The starting design is a 122-residue nanobody (VHH) set against a C40 family peptidase from Mycobacterium, possibly a single domain of that protein. Every complex described here is a computed model, and every binding outcome a prediction rather than a measurement.

Target sequence: YRWGAAGPDAFDCSGLVVWAYAQIGTALPHSSQALARGGQPIARANLEPGDVVVYYRAATHVGLYSGDGMVIHASTPGRPVVEVPIDAAGPYNQARRY

Starting nanobody: QVQLVESGGGSVQPGGSLRLSCVVSGYTDSIYFVGWFRQVPGKGLEWVSGIKVRDGITYYADSVKGRFTISQDNAKNTVYLQMNSLKPEDTAMYYCAALLDFDYYSYEKYYWGKGTQVTVSS

The two are predicted to dock like this:
């Protein structure tokens, strides 16, 4: 793990999102707050795989919705990316579609 | 600082039971979620079970539903994982992890314990 890292070997939270969207040719900012202000707002009931889920009031954490009530996120430096229930990655704030 | 200490690991035969404990200290009034994760050497980290500590809502991975039960004792700041009907594929290092309801450190979300080994073999 490296602070601010974006790549296949190590991620921070927004780095995972940036990496995933780079694979389909979309450049996104390496900032959870910037991700929370971009794209199209999506209601929680309308989540689809690939949507960016934003956590905490200050939008300090993000993950990728993977379907079936689950999100993939980079939770801690030095730990692998994990898939968890959507409410297990932090207090839900909002979602964005890019 | 949140600190987590796991205990209760060990070796058992298939079909056996173990109870893991996770004692949480520091910022305990702000704990939002406590979860159990496991890792087999050379494989990724797998989420197993979790509990939202304030409302008691529990979550289980499909691989452990019906066999594992997560519970809490808030007076002791402890989360338990009762593991029944253990299988060889449950062999792993088990970690507990906690989330706060506020973001004290922007890039670290889970606070992790050091882990406790569970081994299921004949």
């Amino acid at each position: 793990y490296r602070w601010g890292a974006a790549g296949p070997d190590a991620f921070d939270c927004s780095g995972l999102v940036v990496w995933a969207y780079a694979q389909i040719g979309t450049a996104l900012p390496h900032s959870s707050q910037a991700l929370a202000r971009g794209g199209q707002p999506i209601a929680r009931a309308n989540l689809e795989p690939g949507d960016v889920v934003v956590y905490y009031r200050a939008a300090t954490h993000v993950g990728l919705y993977s379907g079936d009530g689950m999100v993939i996120h980079a939770s801690t430096p030095g730990r692998p990316v994990v898939e968890v229930p959507i409410d297990a990655a932090g207090p839900y704030n909002q979602a964005r579609r890019y | 600082q949140v600190q987590l200490v796991e205990s209760g690991g060990g070796s058992v035969q298939p079909g056996g039971s173990l109870r893991l404990s996770c004692v949480v200290s520091g910022y305990t009034d702000s704990i939002y979620f406590v979860g159990w994760f496991r890792q087999v050497p050379g494989k990724g980290l797998e989420w197993v079970s979790g509990i939202k500590v304030r409302d008691g809502i529990t979550y289980y991975a499909d691989s452990v539903k019906g066999r594992f039960t997560i519970s809490q004792d808030n007076a002791k700041n402890t989360v338990y994982l009762q593991m029944n009907s253990l299988k060889p594929e449950d062999t792993a290092m088990y970690y507990c992890a906690a989330l706060l309801d506020f973001d004290y450190y922007s890039y670290e979300k889970y606070y992790w314990g050091k882990g406790t080994q569970v081994t299921v073999s004949s």

Numbering is sequential along each chain, not by an antibody scheme. The nanobody's framework residues Phe37, Leu45 and Trp47 cover a hydrophobic patch formed by the target's Met70, Pro80, Val82, Val84 and Pro85. Tyr59 of CDR2 joins them at Pro85, while framework Trp112 meets the target's Thr76 and Arg79. In CDR1, Tyr32 and Phe33 lie against the target stretch from Asp87 to Pro91. CDR3 spreads across the target's Trp3, Tyr56, Thr60, His61, His73, Ser75, Thr76, Ala88 and Ala89. Each variant is compared with the parent sequence, the best design up to that point.

## Variant 1

The F102S+D103Y variant is predicted to bind worse. In the parent's CDR3, Phe102 grazes the target's Tyr56, while Asp103 rests against Tyr56 and hydrogen-bonds to Thr60. The variant cannot be placed reliably, so the contacts do not reveal which change is responsible. Neither is kept.

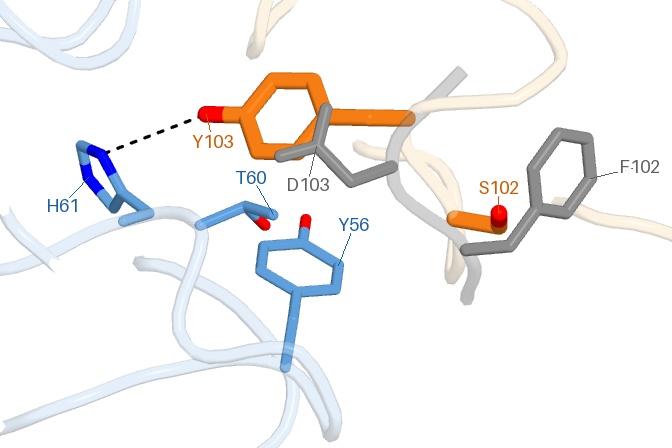
D103Y and F102S near target Tyr56, Thr60 and His61, with old side chains gray, new ones orange and target residues blue. Only one of the repeated predictions is pictured each time, with dashes for its possible hydrogen bonds; the discussion ignores those that don't recur across predictions.

## Variant 2

Relative to the parent sequence, Y32F+L99I+F102Y makes a roughly equivalent predicted binder. Without its hydroxyl, CDR1 residue 32 loses the hydrogen bond to the target's Asp87 backbone, but the ring stays against Gly90 and Pro91. In CDR3, Ile99 preserves the contact with target Ala89, and Tyr102 remains peripheral. The hydroxyl therefore seems dispensable here. The parent stands.

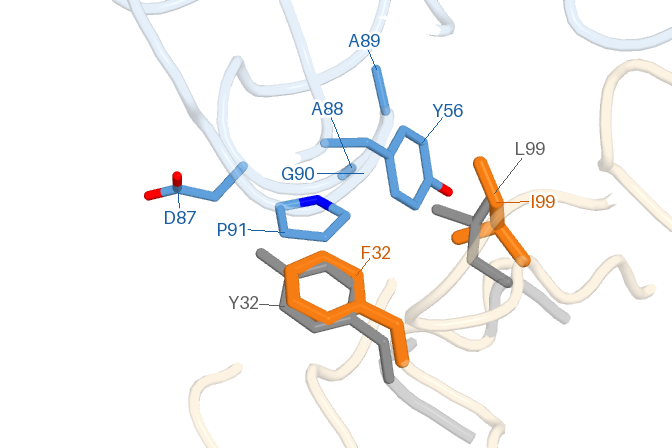
Y32F and L99I beside target Tyr56 and Asp87 through Pro91.

## Variant 3

With D103L+E108Y+K109L, the modelled hold on the target loosens greatly, and no dependable pose emerges. In the parent's CDR3, Glu108 is marginal, but Asp103 bonds to target Thr60 and Lys109 to its backbone. Leucine side chains can make neither bond, a plausible cost on this polar surface.

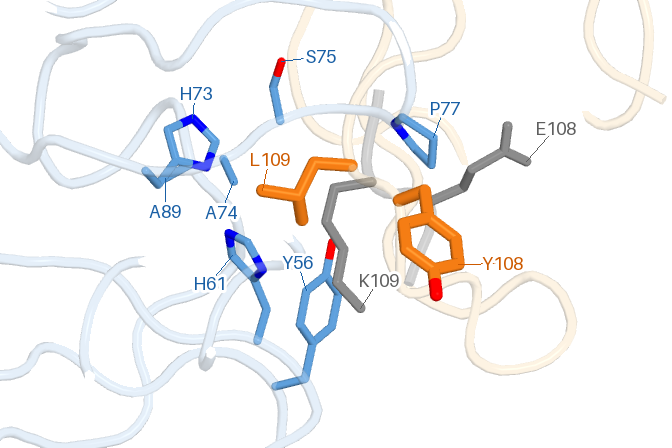
K109L and E108Y near target Tyr56, His61, His73, Ser75 and Pro77.

## Variant 4

L99V+D103Y leaves predicted affinity about as it is. The shorter Val99 retreats from target Ala89. Tyr103 lies against the target's Tyr56 and Thr60 but lacks aspartate's hydrogen bond. Binder Lys109 exchanges its bond to the Thr60 backbone for bonds to Tyr56 and the Ala89 backbone, and binder Tyr32 loses its bond to Asp87. Gains and losses apparently cancel, and the parent is retained.

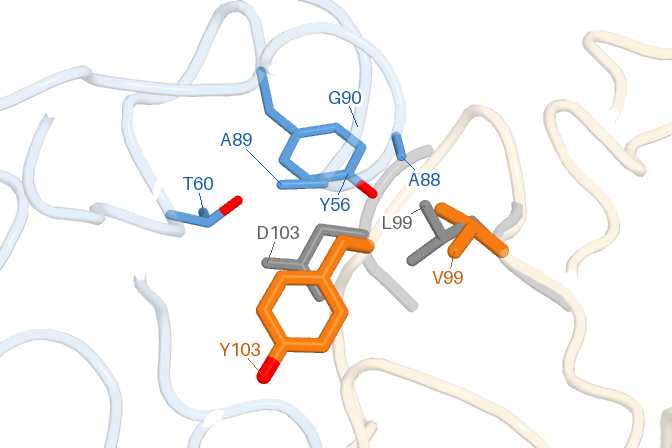
D103Y and L99V with target Tyr56, Thr60 and Ala88 through Gly90.

## Variant 5

When L99V+F102S+K109R+Y110T is compared with the parent, its predicted binding is judged better. Arg109 keeps lysine's bond to the target's Thr60 backbone and now leans on Tyr56, where a flat, charged guanidinium group may suit the aromatic ring. Val99 and Ser102 touch the target only lightly, and Thr110 gives up tyrosine's bonds to target His73, Thr76 and Ala88. The contacts alone do not explain the gain. All four CDR3 changes carry forward.

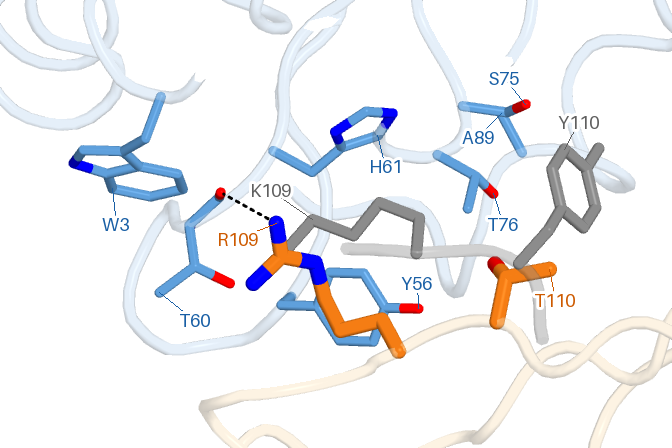
K109R and Y110T near target Tyr56, Thr60, His61, Ser75 and Thr76.

## Variant 6

The L100I+D103S variant is predicted to bind far worse. CDR3 residue 100 keeps its main-chain bond to target Tyr56, but Ser103 only brushes Thr60, to which aspartate was hydrogen-bonded. Serine may be too short to engage that surface, or the branched isoleucine may strain the loop.

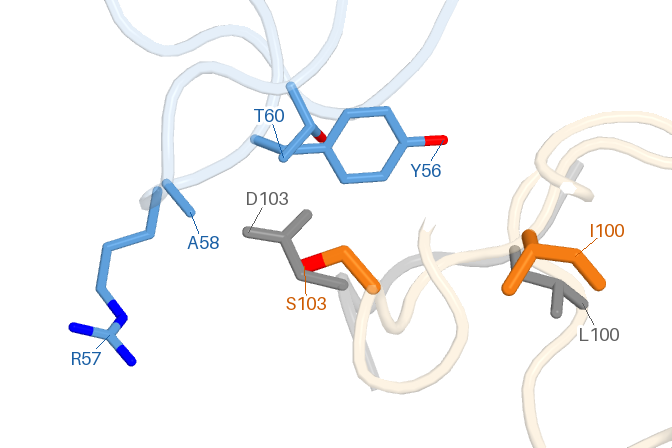
D103S and L100I beside target Tyr56, Arg57, Ala58 and Thr60.

## Variant 7

Against the parent sequence, Y59I+V99L+L100W+R109Q makes a much poorer predicted binder, with no trustworthy pose. The changes remove the CDR2 ring lying on target Pro85, enlarge two CDR3 residues beside target Tyr56, and take away the charge of Arg109. Any of these could contribute.

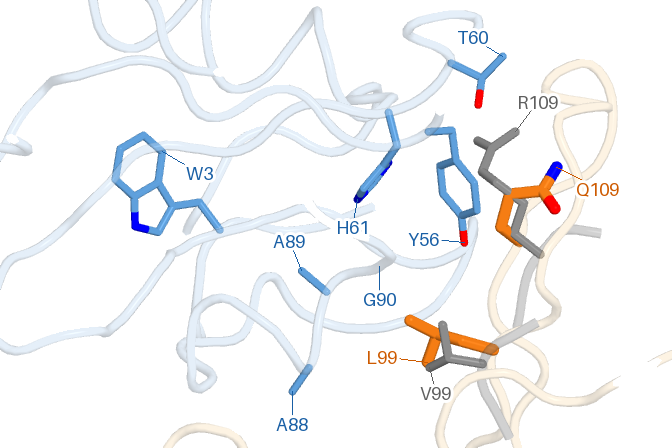
R109Q and V99L near target Tyr56, Thr60, His61 and Ala89.

## Variant 8

With F33Y+K52R+Y59K, the predicted hold slackens sharply, and the placement becomes uncertain. In the parent, Phe33 of CDR1 covers target Ala88; in CDR2, Lys52 forms a salt bridge with Asp87 and Tyr59 rests on Pro85. Arginine preserves the charge, but the added hydroxyl at 33 and the lysine at 59 may suit their nonpolar partners poorly.

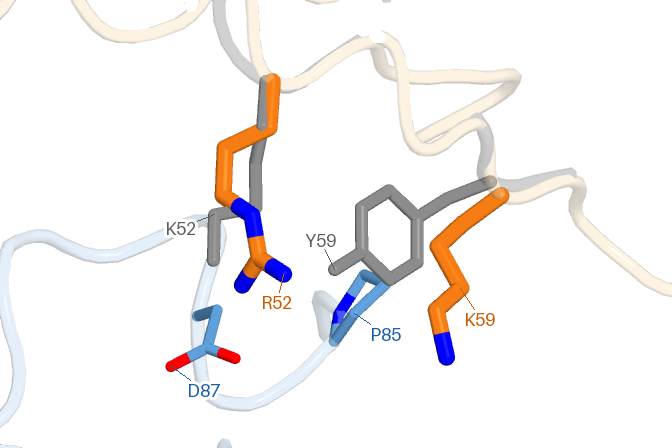
Y59K and K52R, overlaid on the earlier design's pose, with target Pro85 and Asp87.

## Variant 9

V99L+D103E greatly weakens predicted affinity and yields no settled pose. Each change lengthens a CDR3 side chain by one carbon. Glutamate may overshoot the bond that Asp103 makes to target Thr60. Leucine was accommodated at 99 in the starting design, though it could fit the altered loop less well.

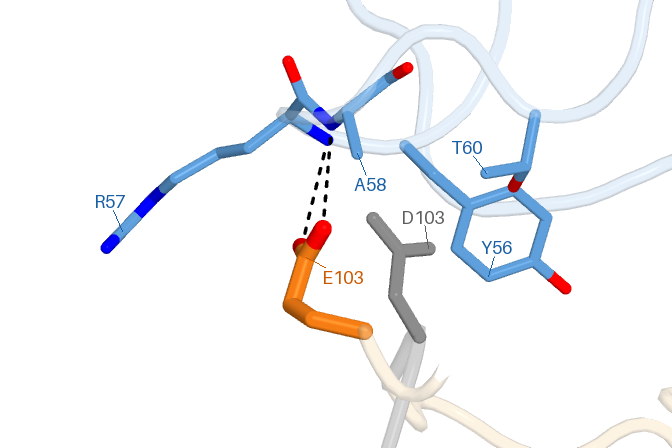
D103E near target Tyr56, Arg57, Ala58 and Thr60.

## Variant 10

Set against the parent, I31V+D103Y+Y104D is judged better in predicted binding. Tyr103 lays its ring against the target's Tyr56 and Thr60, and its main chain bonds to Thr60. Binder Arg109 gains bonds to the target backbone at Ser75 and Ala89. Val31 in CDR1 makes no lasting contact, and Asp104 only skims Thr60. D103Y brought no gain in earlier combinations, so any benefit probably depends on its neighbours. All three changes enter the parent sequence.

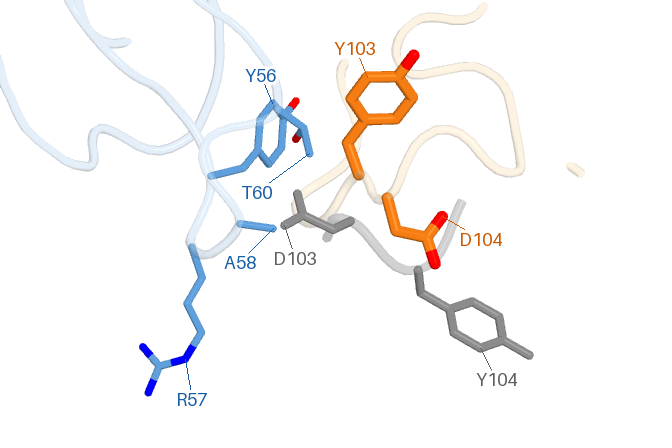
D103Y and Y104D beside target Tyr56, Arg57, Ala58 and Thr60.

## Variant 11

The Y32V+L100V variant is expected to bind much worse, and its position is unresolved. Valine lacks the ring that binder Tyr32 spreads over target Asp87, Gly90 and Pro91, a ring that the tolerated phenylalanine retained. Val100 also introduces branching next to the CDR3 main chain that bonds to target Tyr56.

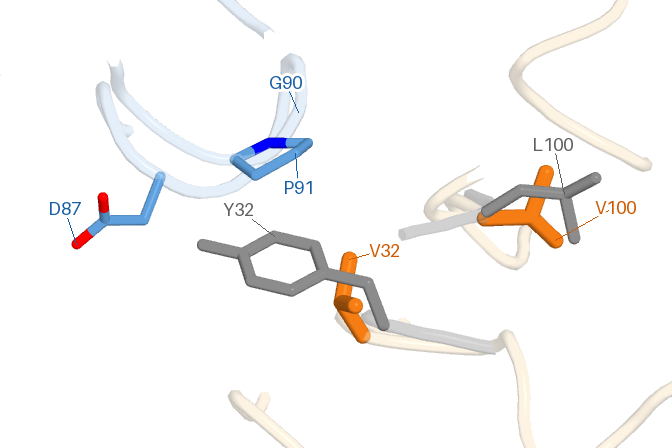
Y32V and L100V with target Asp87, Gly90 and Pro91.

## Variant 12

Compared with the parent sequence, Y103D+R109P makes a far poorer predicted binder that cannot be positioned with confidence. Arg109 lies against the target's Tyr56 and His61 and bonds to His61 and the backbone of Ser75 and Ala89. Proline cannot supply these bonds and constrains CDR3. It is the likelier cause, since earlier parents accommodated Asp103.

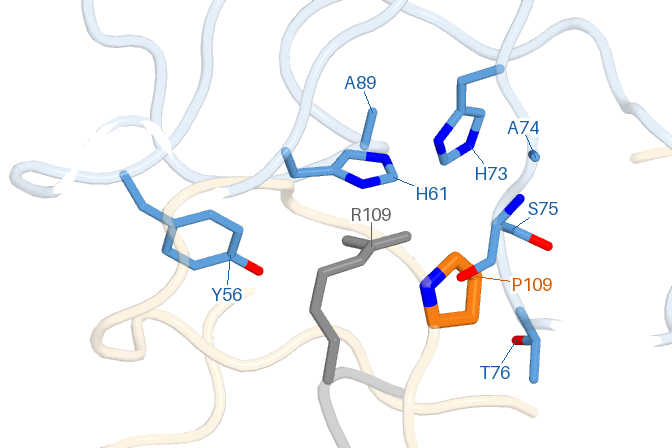
R109P, superimposed on the earlier design's pose, among target Tyr56, His61, Ser75 and Ala89.

## Variant 13

With Y32G+S102T+D104R+Y105W, the computed hold loosens markedly, leaving no reliable pose. Glycine strips CDR1 of its ring. In CDR3, tryptophan replaces Tyr105, which touches target Thr60 and bonds to target Ser32, while the peripheral residues 102 and 104 gain a methyl group and reverse charge, respectively. Their effects cannot be separated.

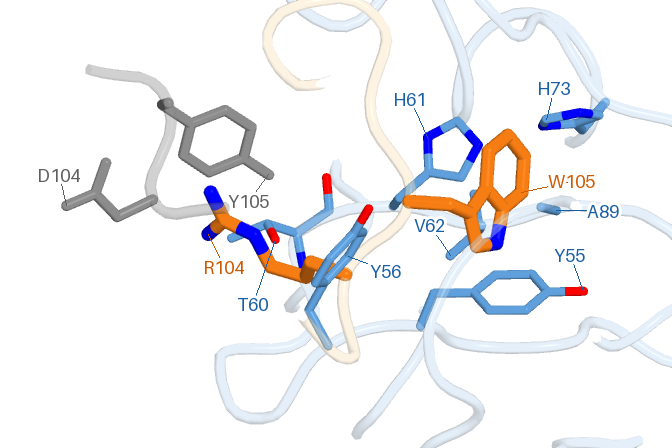
Y105W and D104R, laid onto the earlier design's pose, near target Tyr56, Thr60 and His61.

## Variant 14

Y32W+F33L+K52R+S102N sharply lowers predicted affinity, and the models give no clear placement. Binder Lys52 and Ser102 make only glancing contacts in this parent, which points toward CDR1. Tryptophan may be too bulky beside target Gly90 and Pro91, and leucine may cover Ala88 less well than phenylalanine.

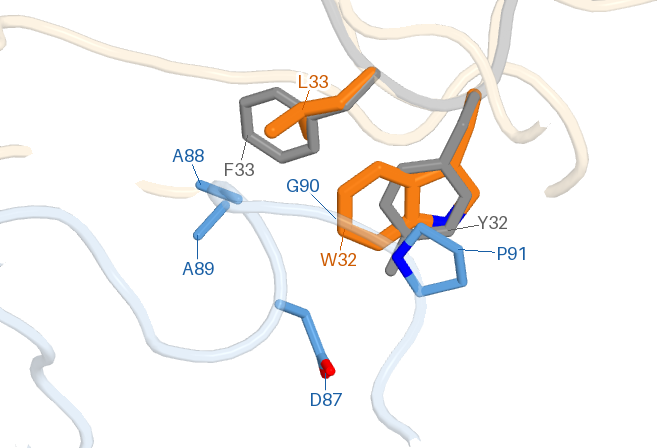
Y32W and F33L, overlaid on the earlier design's pose, beside target Asp87 through Pro91.

## Variant 15

Assessed against the parent, R109V+T110V is judged far worse in predicted binding, with no credible pose. Both CDR3 side chains become short and nonpolar. Thr110 merely brushes target Ser75 and Thr76, so the loss of arginine's reach and hydrogen-bond donors is the more probable explanation.

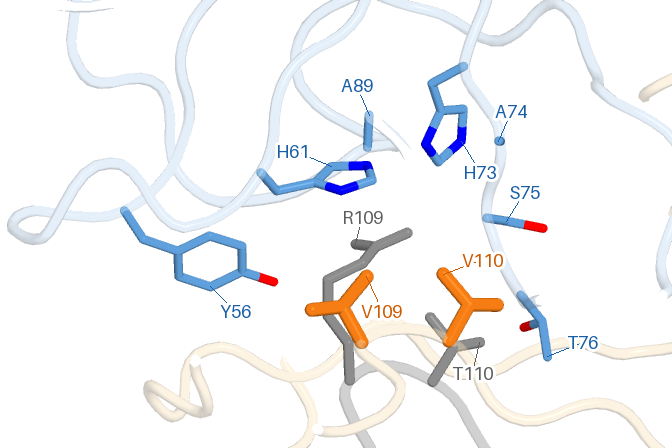
R109V and T110V near target Tyr56, His61, Ser75, Thr76 and Ala89.

## Variant 16

The Y32N+K52H+Y105L+R109Q variant is predicted to bind far worse, and its orientation is undetermined. Binder positions 32 and 105 lose their rings, and 52 its firm positive charge. Glutamine at 109 can donate hydrogen bonds, but is shorter than arginine and neutral, so it may not reach the same target backbone groups.

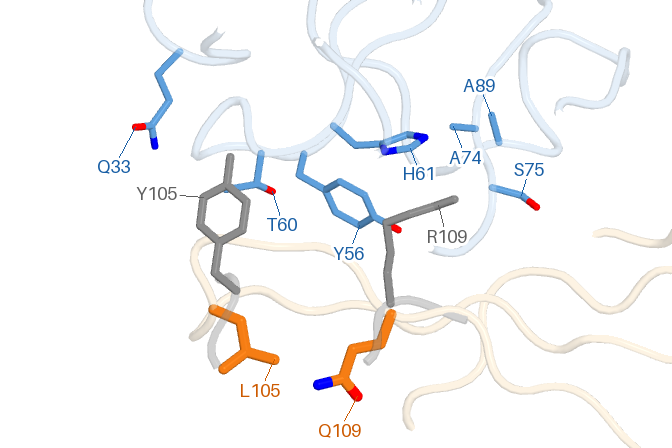
R109Q and Y105L, superimposed on the earlier design's pose, near target Tyr56, Thr60, His61 and Ser75.

## Variant 17

Relative to the parent sequence, R54S+Y107G makes a better predicted binder. Neither position, in CDR2 and CDR3 respectively, contacts the target steadily in parent or variant. Elsewhere, binder Tyr32 gains a bond to the target's Gly90 backbone, Lys52 a salt bridge with Asp87, and Thr110 a bond to Thr76, while Tyr105 leaves Thr60. The smaller side chains may let the loops settle differently. Both changes are kept.

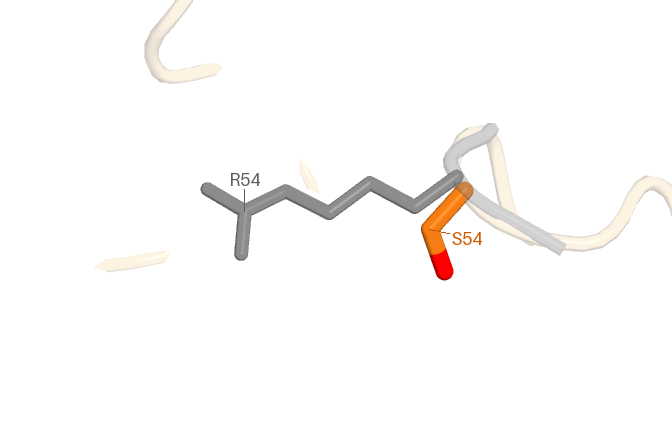
R54S, with no target residue close enough to be drawn.

## Variant 18

With F33W+V99A, the predicted hold loosens greatly. The larger Trp33 still covers target Ala88 but shifts from Asp87 toward Pro85, and Ala99 in CDR3 keeps only a faint contact with Ala88. Binder Tyr103 gains a bond to Thr60, but the Lys52 salt bridge, the Thr110 bond and Tyr32's packing against Asp87 disappear. Altered bulk around Ala88 may displace the neighbouring contacts. The parent stands.

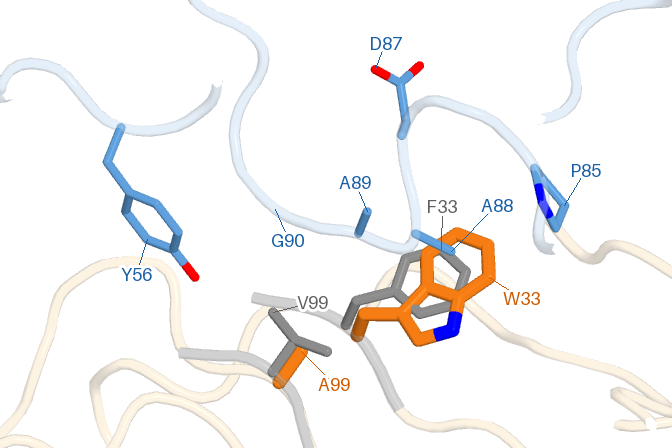
F33W and V99A with target Tyr56, Pro85 and Asp87 through Gly90.

## The resulting design and what the predictions favor

The best design overall is variant 17, carrying I31V+R54S+L99V+F102S+D103Y+Y104D+Y107G+K109R+Y110T. It is predicted to bind far better than the starting design, although confidence in its modelled interface is only moderate.

Final nanobody: QVQLVESGGGSVQPGGSLRLSCVVSGYTDSVYFVGWFRQVPGKGLEWVSGIKVSDGITYYADSVKGRFTISQDNAKNTVYLQMNSLKPEDTAMYYCAAVLDSYDYSGERTYWGKGTQVTVSS

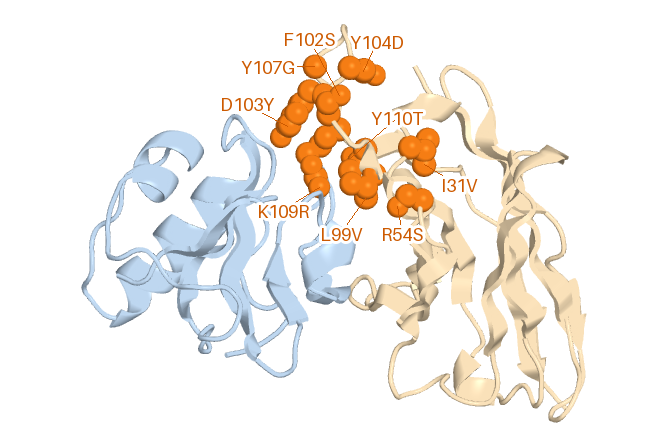
The whole final complex, with the target pale blue, the binder pale orange and side chains that differ from the start as orange spheres.

The predictions favor a hydrophobic nanobody face over the target's strand from Val82 to Pro85, supplied by Tyr59 and the framework residues Phe37, Leu45 and Trp47, with Trp112 at target Thr76. These framework residues were never varied. Around target Asp87 to Pro91, the models prefer tyrosine or phenylalanine at binder position 32, phenylalanine at 33 and lysine at 52.

In CDR3, they favor a long, positive hydrogen-bond donor at 109, with arginine reaching the target's Tyr56, His61 and nearby backbone. Leu100 bonds to Tyr56 through its main chain, and Thr110 bonds to Thr76. Position 103 accepts aspartate or, with suitable neighbours, tyrosine against Tyr56 and Thr60. Small residues at 54 and 107 are favored as a pair.

Because changes always came in groups, the cautions are inferences. The predictions argue against uncharged residues at 109, nonaromatic residues at 32, tryptophan at 32 or 33, leucine, serine or glutamate at 103, and replacing Tyr59 or Leu100.